Substitutions in a minibinder against a bacterial lipoyl-binding domain-containing protein

The target is a lipoyl-binding domain-containing protein from bacteria.

Target sequence: MTTVRGCNLPEDVFYLIEKHVWAKPVDGGSVRVGMTAVAAKLSGGKLAAVTIRKKNLGQPVAQGKSVATVESSKYVGPVVSPVSGTLLRGNDKLEADPNLAVTDPYGEGWIAEIQASAWDAEKGGLATGSDGIAKYQAKLEADGISCE

Starting binder sequence: QSPMEILERSRRTGFNLGSKDFLYELRRALGLEDMDDLFLYLQDHPEAYIRAARANGGNPERTAADLRRRVQ

Predicted starting complex, target first:
Amino acid sequence: MTTVRGCNLPEDVFYLIEKHVWAKPVDGGSVRVGMTAVAAKLSGGKLAAVTIRKKNLGQPVAQGKSVATVESSKYVGPVVSPVSGTLLRGNDKLEADPNLAVTDPYGEGWIAEIQASAWDAEKGGLATGSDGIAKYQAKLEADGISCE
Amino acid sequence: QSPMEILERSRRTGFNLGSKDFLYELRRALGLEDMDDLFLYLQDHPEAYIRAARANGGNPERTAADLRRRVQ
């Protein structure tokens, strides 16, 4: 598990770095998505809610567009999808424990599962592996972000 | 931290948290059903959004009116 400026950034997921979200292919051909540890830090480390839009189930979502809403005590914002596809499901565990997205963002804190419509074409625009971590480190340095 | 300070920081860092009070009022003023509709609307018009918010000092009703004019 790679740590950069105190932020946990595993090499085995694909990042849309500018939006602080990740994608990971899972068995059955779908892609799980969530927010990164950097997003968890930027949210203040405590969430009151993480919700997908239930009327979007079975509907297309475009890369970079909102797939879920995160809320803290004073803030609200979108989680965008790093991939285009069909919204298959949200993570029901987040209804009872939204802070799973903070404490285990790459594991039990996943937010949405997408049937990717263009994974092979889109994954090349995402950052992954040691090169992806180096790019994320540069972003953190440029923006003065630390998970310390 | 004011709604405009939060908005400017989110544009710089890319993680788009905003003031709950401001965004809920903006959603209401735009007549949108839920926050997901608001975020999709703003994501379709990101430059119009920031310009409208800046021009109106982060006032949600005036920002909504200005934003509607810019996106027509």

All structures are computer models, and every effect on binding is predicted from their interfaces rather than measured.

Variant 1. With N to Y at position 16, the binder scores level with the starting design. This loop residue rests against target P78 before and after, so the aromatic ring appears to add little. The starting design is kept.

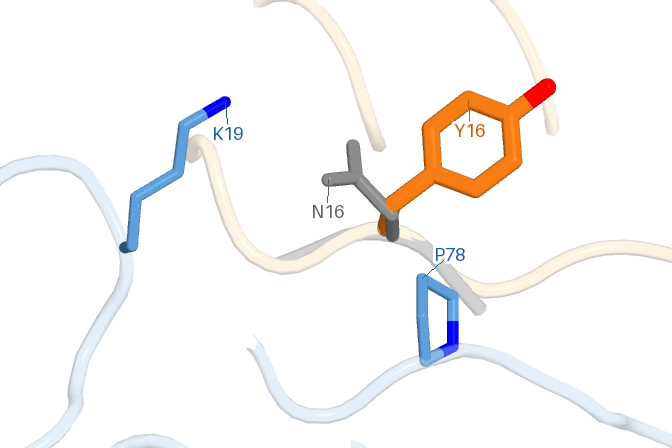
N to Y at binder position 16 near target K19 and P78, with the old side chain in gray, the new one in orange and target residues in blue. Here and below, any dashes link polar atoms that lie close in one sampled model; a bond that most other predictions lack is treated as absent in the text.

Variant 2. The substitutions are I to L at position 6, G to E at 14, K to F at 20 and M to N at 35. Predicted binding is far weaker, and no reliable bound arrangement emerges. Binder K20, in helix 2, had formed a salt bridge with target E71 and a hydrogen bond to the target S72 backbone. Phenylalanine can do neither, although the other substitutions may also contribute.

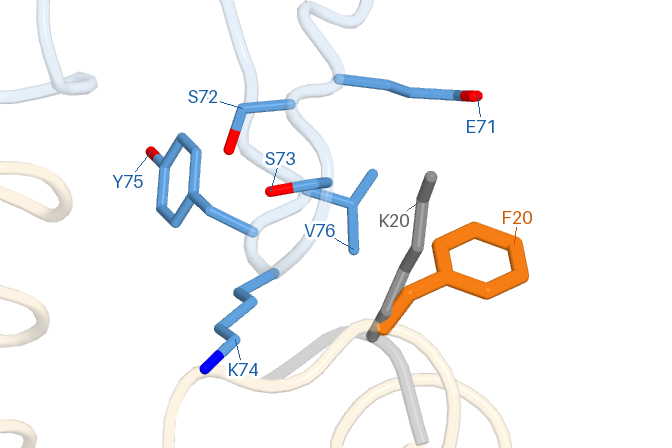
K to F at binder position 20, with target residues E71 to V76.

Variant 3. Combining S to W at position 19, K to N at 20, Q to Y at 43 and D to E at 44 scores far below the starting design. The binder cannot be placed with confidence. It gives up the positive charge facing target E71 and alters both helix 3 residues that made polar contacts with target K65 and S66. These effects cannot be separated.

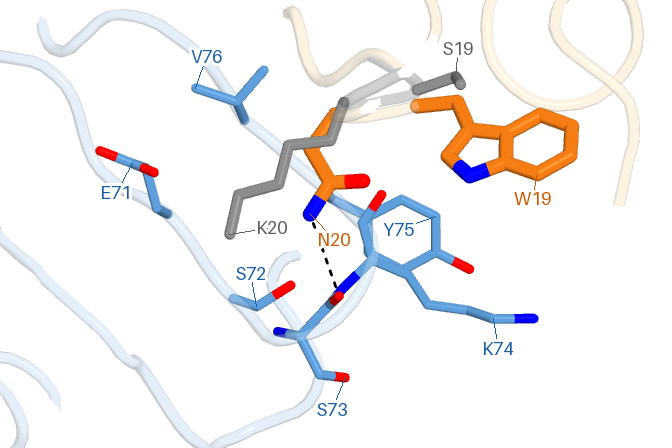
K to N at binder position 20 and S to W at 19, with target residues E71 to V76.

Variant 4. On changing D to Q at position 36, the modelled interface improves. The aspartate, in helix 3, lay against target R53 and hydrogen-bonded to target T69. Glutamine keeps these contacts, reaches target A68, and adds hydrogen bonds to target S66 and the T69 backbone. Its longer side chain, which both donates and accepts hydrogen bonds, probably suits this exposed strand. Although binder R12 loses its bond to the target D143 backbone, this becomes the best design so far.

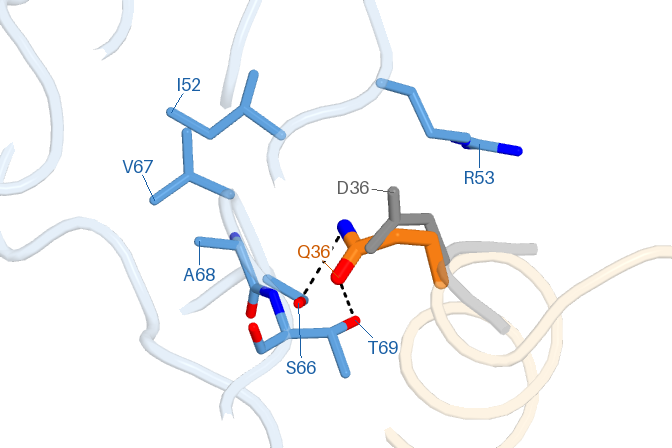
D to Q at binder position 36, with target R53 and S66 to T69.

Variant 5. F to Y at position 15 leaves predicted binding essentially unchanged. The loop residue stays against target A39 and L42, exchanging target H20 and Y75 for S43. Either ring seems able to cover this largely nonpolar patch, and F15 is retained.

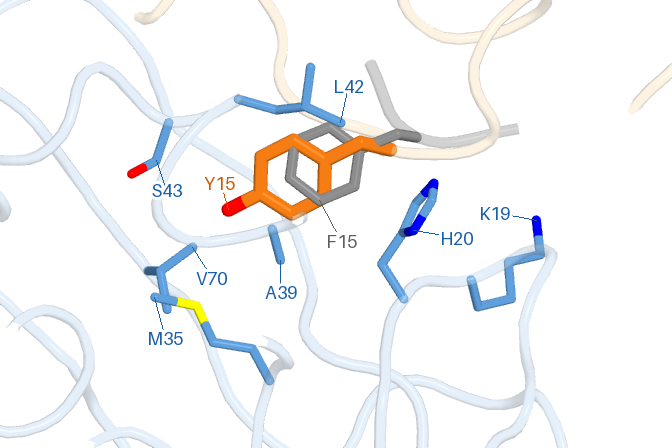
F to Y at binder position 15, with target H20, A39, L42 and S43.

Variant 6. The binder with Q to Y at position 43 underperforms by a wide margin in silico. Q43 lay along target K65 and S66 and made hydrogen bonds there. Tyrosine instead touches target K19, P78 and V80, and those bonds vanish. The new packing evidently fails to replace the polar anchor, which may also partly explain variant 3.

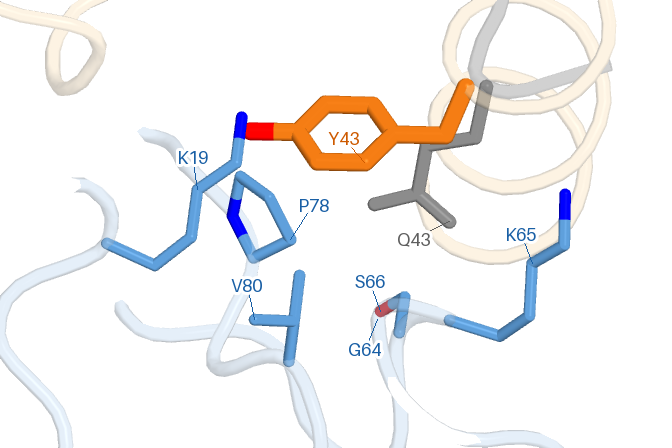
Q to Y at binder position 43, with target K19, K65, S66, P78 and V80.

Variant 7. K to R at position 20, together with D to S at 34, is expected to give a stronger binder. Arginine preserves the salt bridge to target E71 and pairs its backbone with that of target K74. Loop residue 34 loses its salt bridge to target R53, but neighboring binder E33 forms one, plausibly compensating. Neither substitution can be credited alone, and both are carried forward.

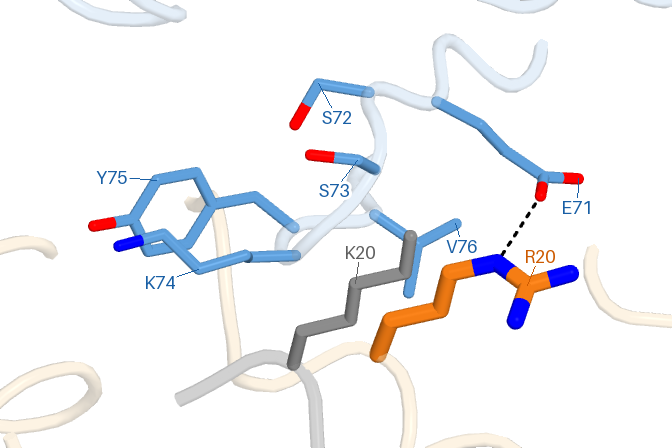
K to R at binder position 20, with target residues E71 to V76.

Variant 8. This variant carries I to M at position 6, S to N at 19, L to I at 23 and A to E at 29. It outperforms the best design so far in silico and replaces it. Binder M6 and I23 keep their predecessors' nonpolar contacts with target Y75 and V76, respectively, while N19 only grazes the target and E29 makes no consistent contact. Nearby, binder Y24 gains contact with target V76 as binder R20 and M35 lose it. The contacts do not clearly explain the gain.

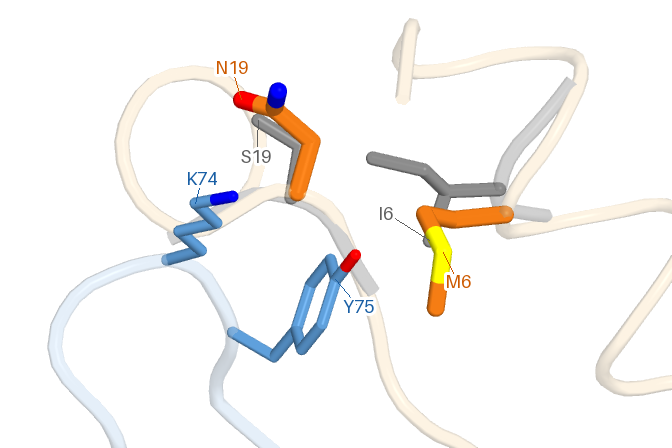
I to M at binder position 6 and S to N at 19, with target K74 and Y75.

Variant 9. With M to V at position 6 and G to E at 14, the modelled interface deteriorates sharply. Valine still meets target Y75, and E14 gains a salt bridge to target K139. However, binder R9 and T13 lose their contacts with target L42, and T13 loses its backbone hydrogen bond to target K139. A side chain in place of glycine may unsettle the end of helix 1, though the valine could share the blame.

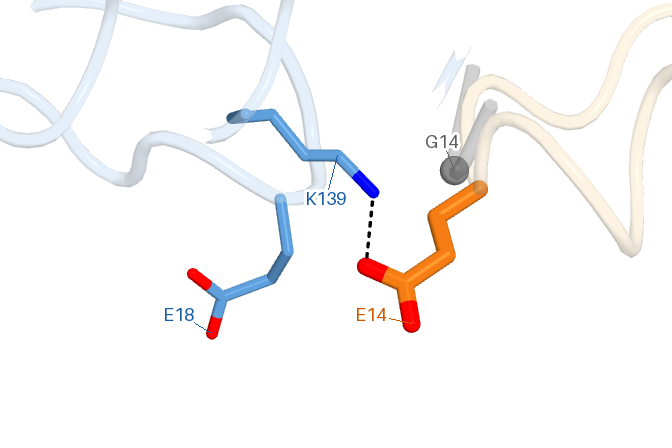
G to E at binder position 14, with target E18 and K139.

Variant 10. R to L at position 12 and S to P at 34 make predicted binding much weaker. Binder R12 had regained its hydrogen bond to the target D143 backbone, which a leucine side chain cannot make. Proline still touches target R53, but binder E33 loses its salt bridge there and binder Q36 its bond to target S66. Both the lost donor and a stiffened loop are plausible causes.

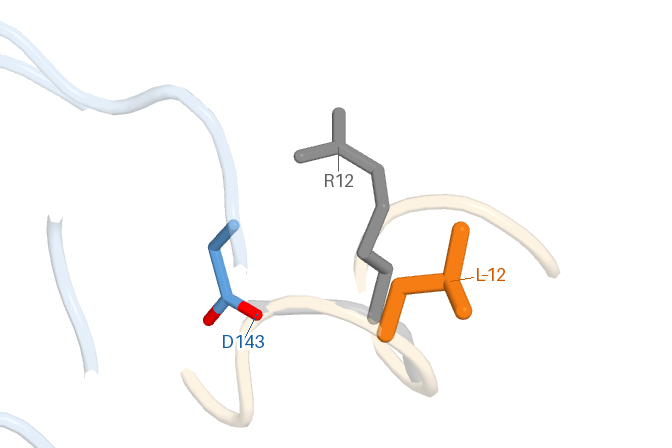
R to L at binder position 12, with target D143.

Variant 11. The substitutions are R to F at position 9, G to K at 14, R to G at 20 and D to E at 37. The variant scores far below the best design so far and has no dependable binding mode. It removes the arginines that bonded to the target L42 backbone and to target E71, and replaces G14, so several explanations fit.

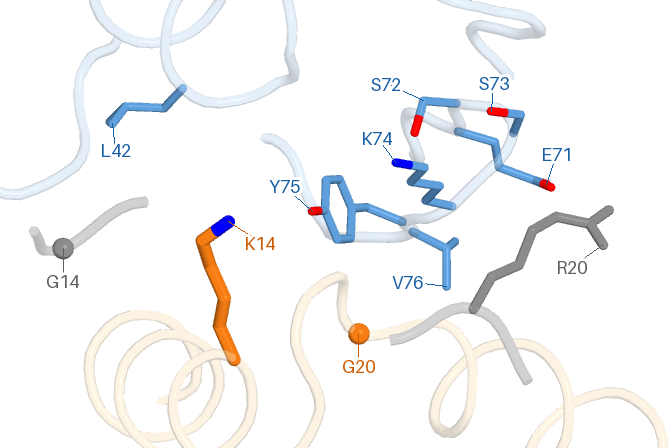
R to G at binder position 20 and G to K at 14, laid onto the earlier design's pose, with target L42 and E71 to V76.

Variant 12. T to L at position 13 is expected to yield a weaker binder. Threonine, at the end of helix 1, sat against target L42 and I145, with its backbone bonded to target H20 and K139. Leucine keeps H20 and I145 but loses L42 and K139, touching target D143 instead. Binder R9 and R12 also lose their hydrogen bonds to the target backbone, suggesting that the larger side chain disturbs the seating of the helix.

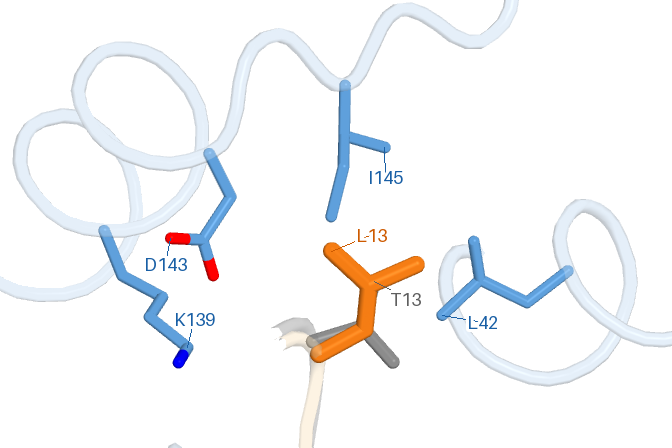
T to L at binder position 13, with target L42, K139, D143 and I145.

Variant 13. Pairing L to A at position 17 with R to K at 20 underperforms in silico. L17 lay against target S43 and Y75, whereas alanine scarcely reaches the surface. Lysine keeps the salt bridge to target E71, so the lost loop packing is the likelier cause, although it is not tested alone.

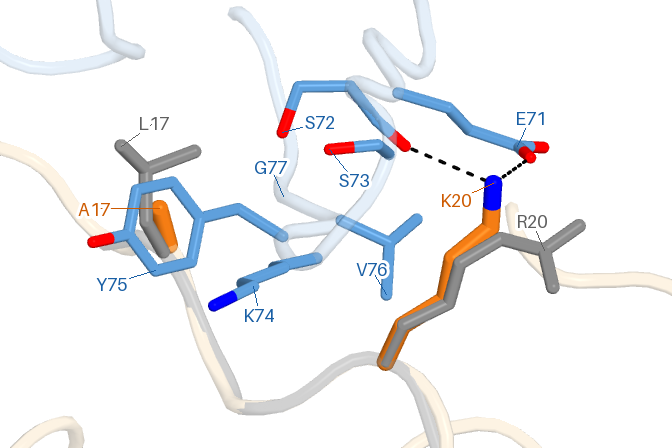
R to K at binder position 20 and L to A at 17, with target residues E71 to G77.

Variant 14. With T to N at position 13, F to V at 15, N to T at 16 and L to R at 17, predicted binding is far weaker. The binder shifts, none of the new residues holds a consistent contact, and helix 1 loses its contacts with target L42, Y75 and D143. This segment probably positions the binder, in part through the nonpolar bulk of F15 and L17.

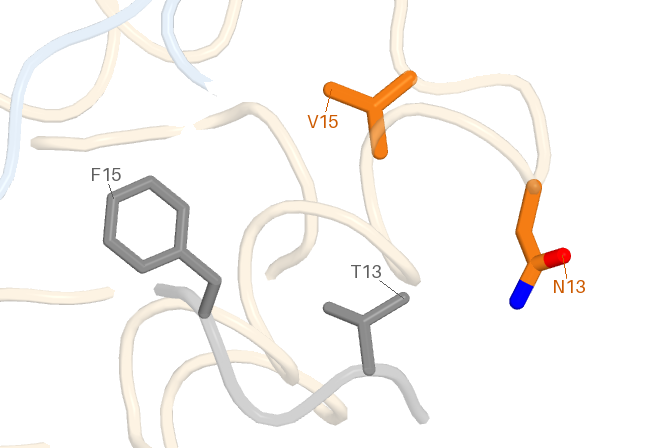
F to V at binder position 15 and T to N at 13, with the old binder laid onto the new pose and no target residue near enough to draw.

Variant 15. M to I at position 6, R to K at 20, S to D at 34 and Q to D at 36 together score about level with the best design so far, which is retained. All restore starting residues. Binder K20 bridges to target E71, D34 bridges to target R53 and K55, and D36 hydrogen-bonds to target N56 and T69. The earlier gains thus seem to depend on context, and the remaining N19, I23 and E29 may matter more than their contacts suggest.

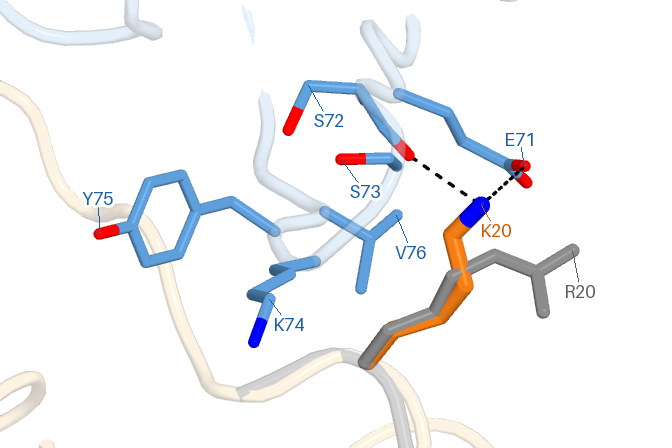
R to K at binder position 20, with target residues E71 to V76.

Variant 16. After R to A at position 9 and G to T at 14, the modelled interface deteriorates markedly. Alanine loses both the packing against target L42 and the bond to its backbone. T14 gains a hydrogen bond to the target E18 backbone, but binder T13 loses its own to target K139, as in variant 9. Either substitution could loosen helix 1.

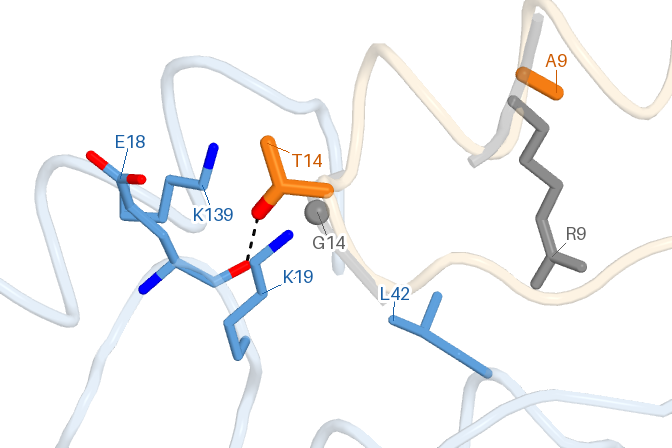
G to T at binder position 14 and R to A at 9, with target E18, K19, L42 and K139.

Variant 17. T to K at position 13 with F to I at 39 is expected to be a much weaker binder. Lysine repeats the pattern of leucine at 13, losing target L42 and K139 while binder R9 and R12 lose their hydrogen bonds. In helix 3, I39 keeps target G77 and P78 but trades V76 for T69. Removing the ring may account for the larger drop than in variant 12, as may the lysine's charge.

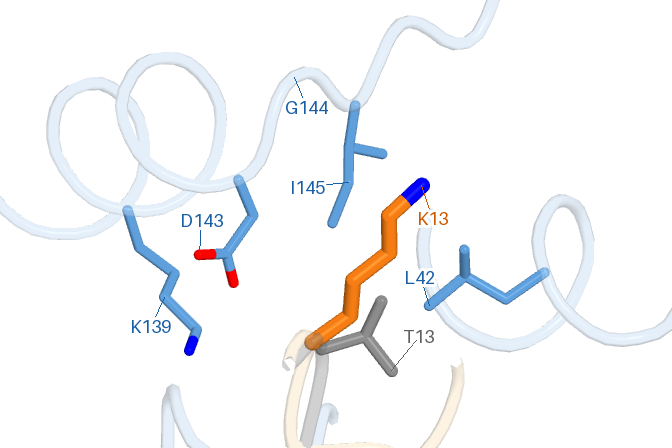
T to K at binder position 13, with target L42, K139, D143 and I145.

Variant 18. The substitutions are F to M at position 15, E to D at 33, D to E at 37 and Q to S at 43. The variant scores far below the best design so far. Both acids still bridge to target R53, but binder M15 loses target H20, D33 loses target K55, and S43 loses target S66. These individually conservative-looking substitutions may add up to a looser fit.

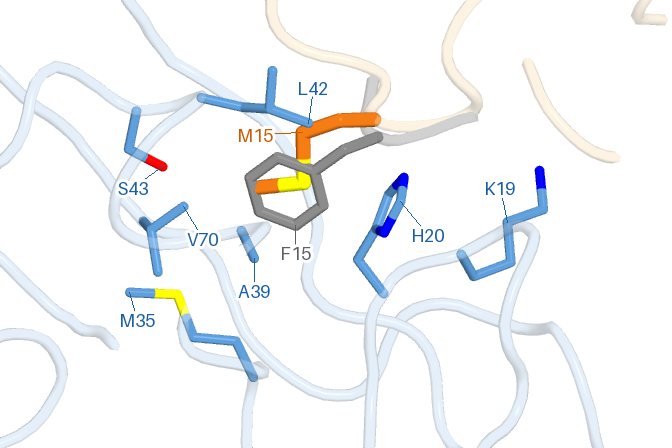
F to M at binder position 15, with target H20, A39, L42 and S43.

The best design overall is variant 8, with predicted binding far stronger than at the start and a confidently modelled interface. It carries I to M at position 6, S to N at 19, K to R at 20, L to I at 23, A to E at 29, D to S at 34 and D to Q at 36.

Final binder sequence: QSPMEMLERSRRTGFNLGNRDFIYELRRELGLESMQDLFLYLQDHPEAYIRAARANGGNPERTAADLRRRVQ

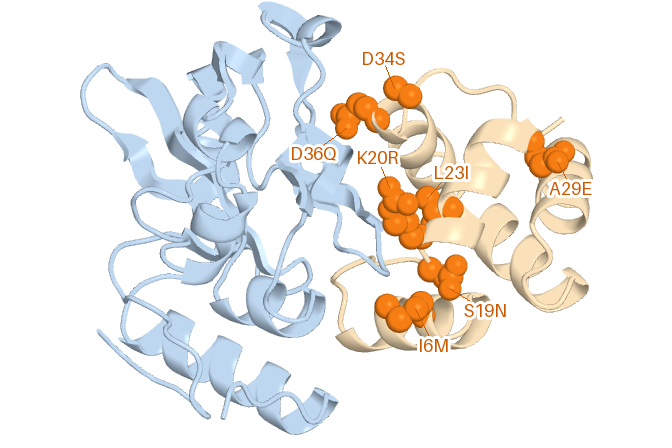
The final complex, with the target in pale blue, the binder in pale orange and side chains that differ from the start as orange spheres.

Around helix 1 and its following loop, the predictions favor a compact threonine at binder position 13, flanked by R9 and R12 donating hydrogen bonds to the target backbone at L42 and D143. They also favor glycine at binder position 14, although it is never replaced alone. Binder position 15 suits an aromatic ring against target A39 and L42, and position 17 a sizeable nonpolar side chain against target Y75.

Further along the binder, the predictions favor lysine or arginine at 20 facing target E71, with nonpolar I23 and F39 covering target V76 to P78. Acidic binder residues at 33, 37 and 44 complement target R53, K55 and K65. Glutamine at binder position 43 anchors to target K65 and S66, while glutamine at 36 helps in one background and can give way to aspartate in another.

The clearest substitutions to avoid are a bulkier residue at binder position 13 and tyrosine at 43. Variants that remove the positive charge at 20 or the packing at 17 also fare poorly in the predictions, though always alongside other substitutions. A new contact seems to offer little when it displaces the existing hydrogen bonds that involve either chain's backbone.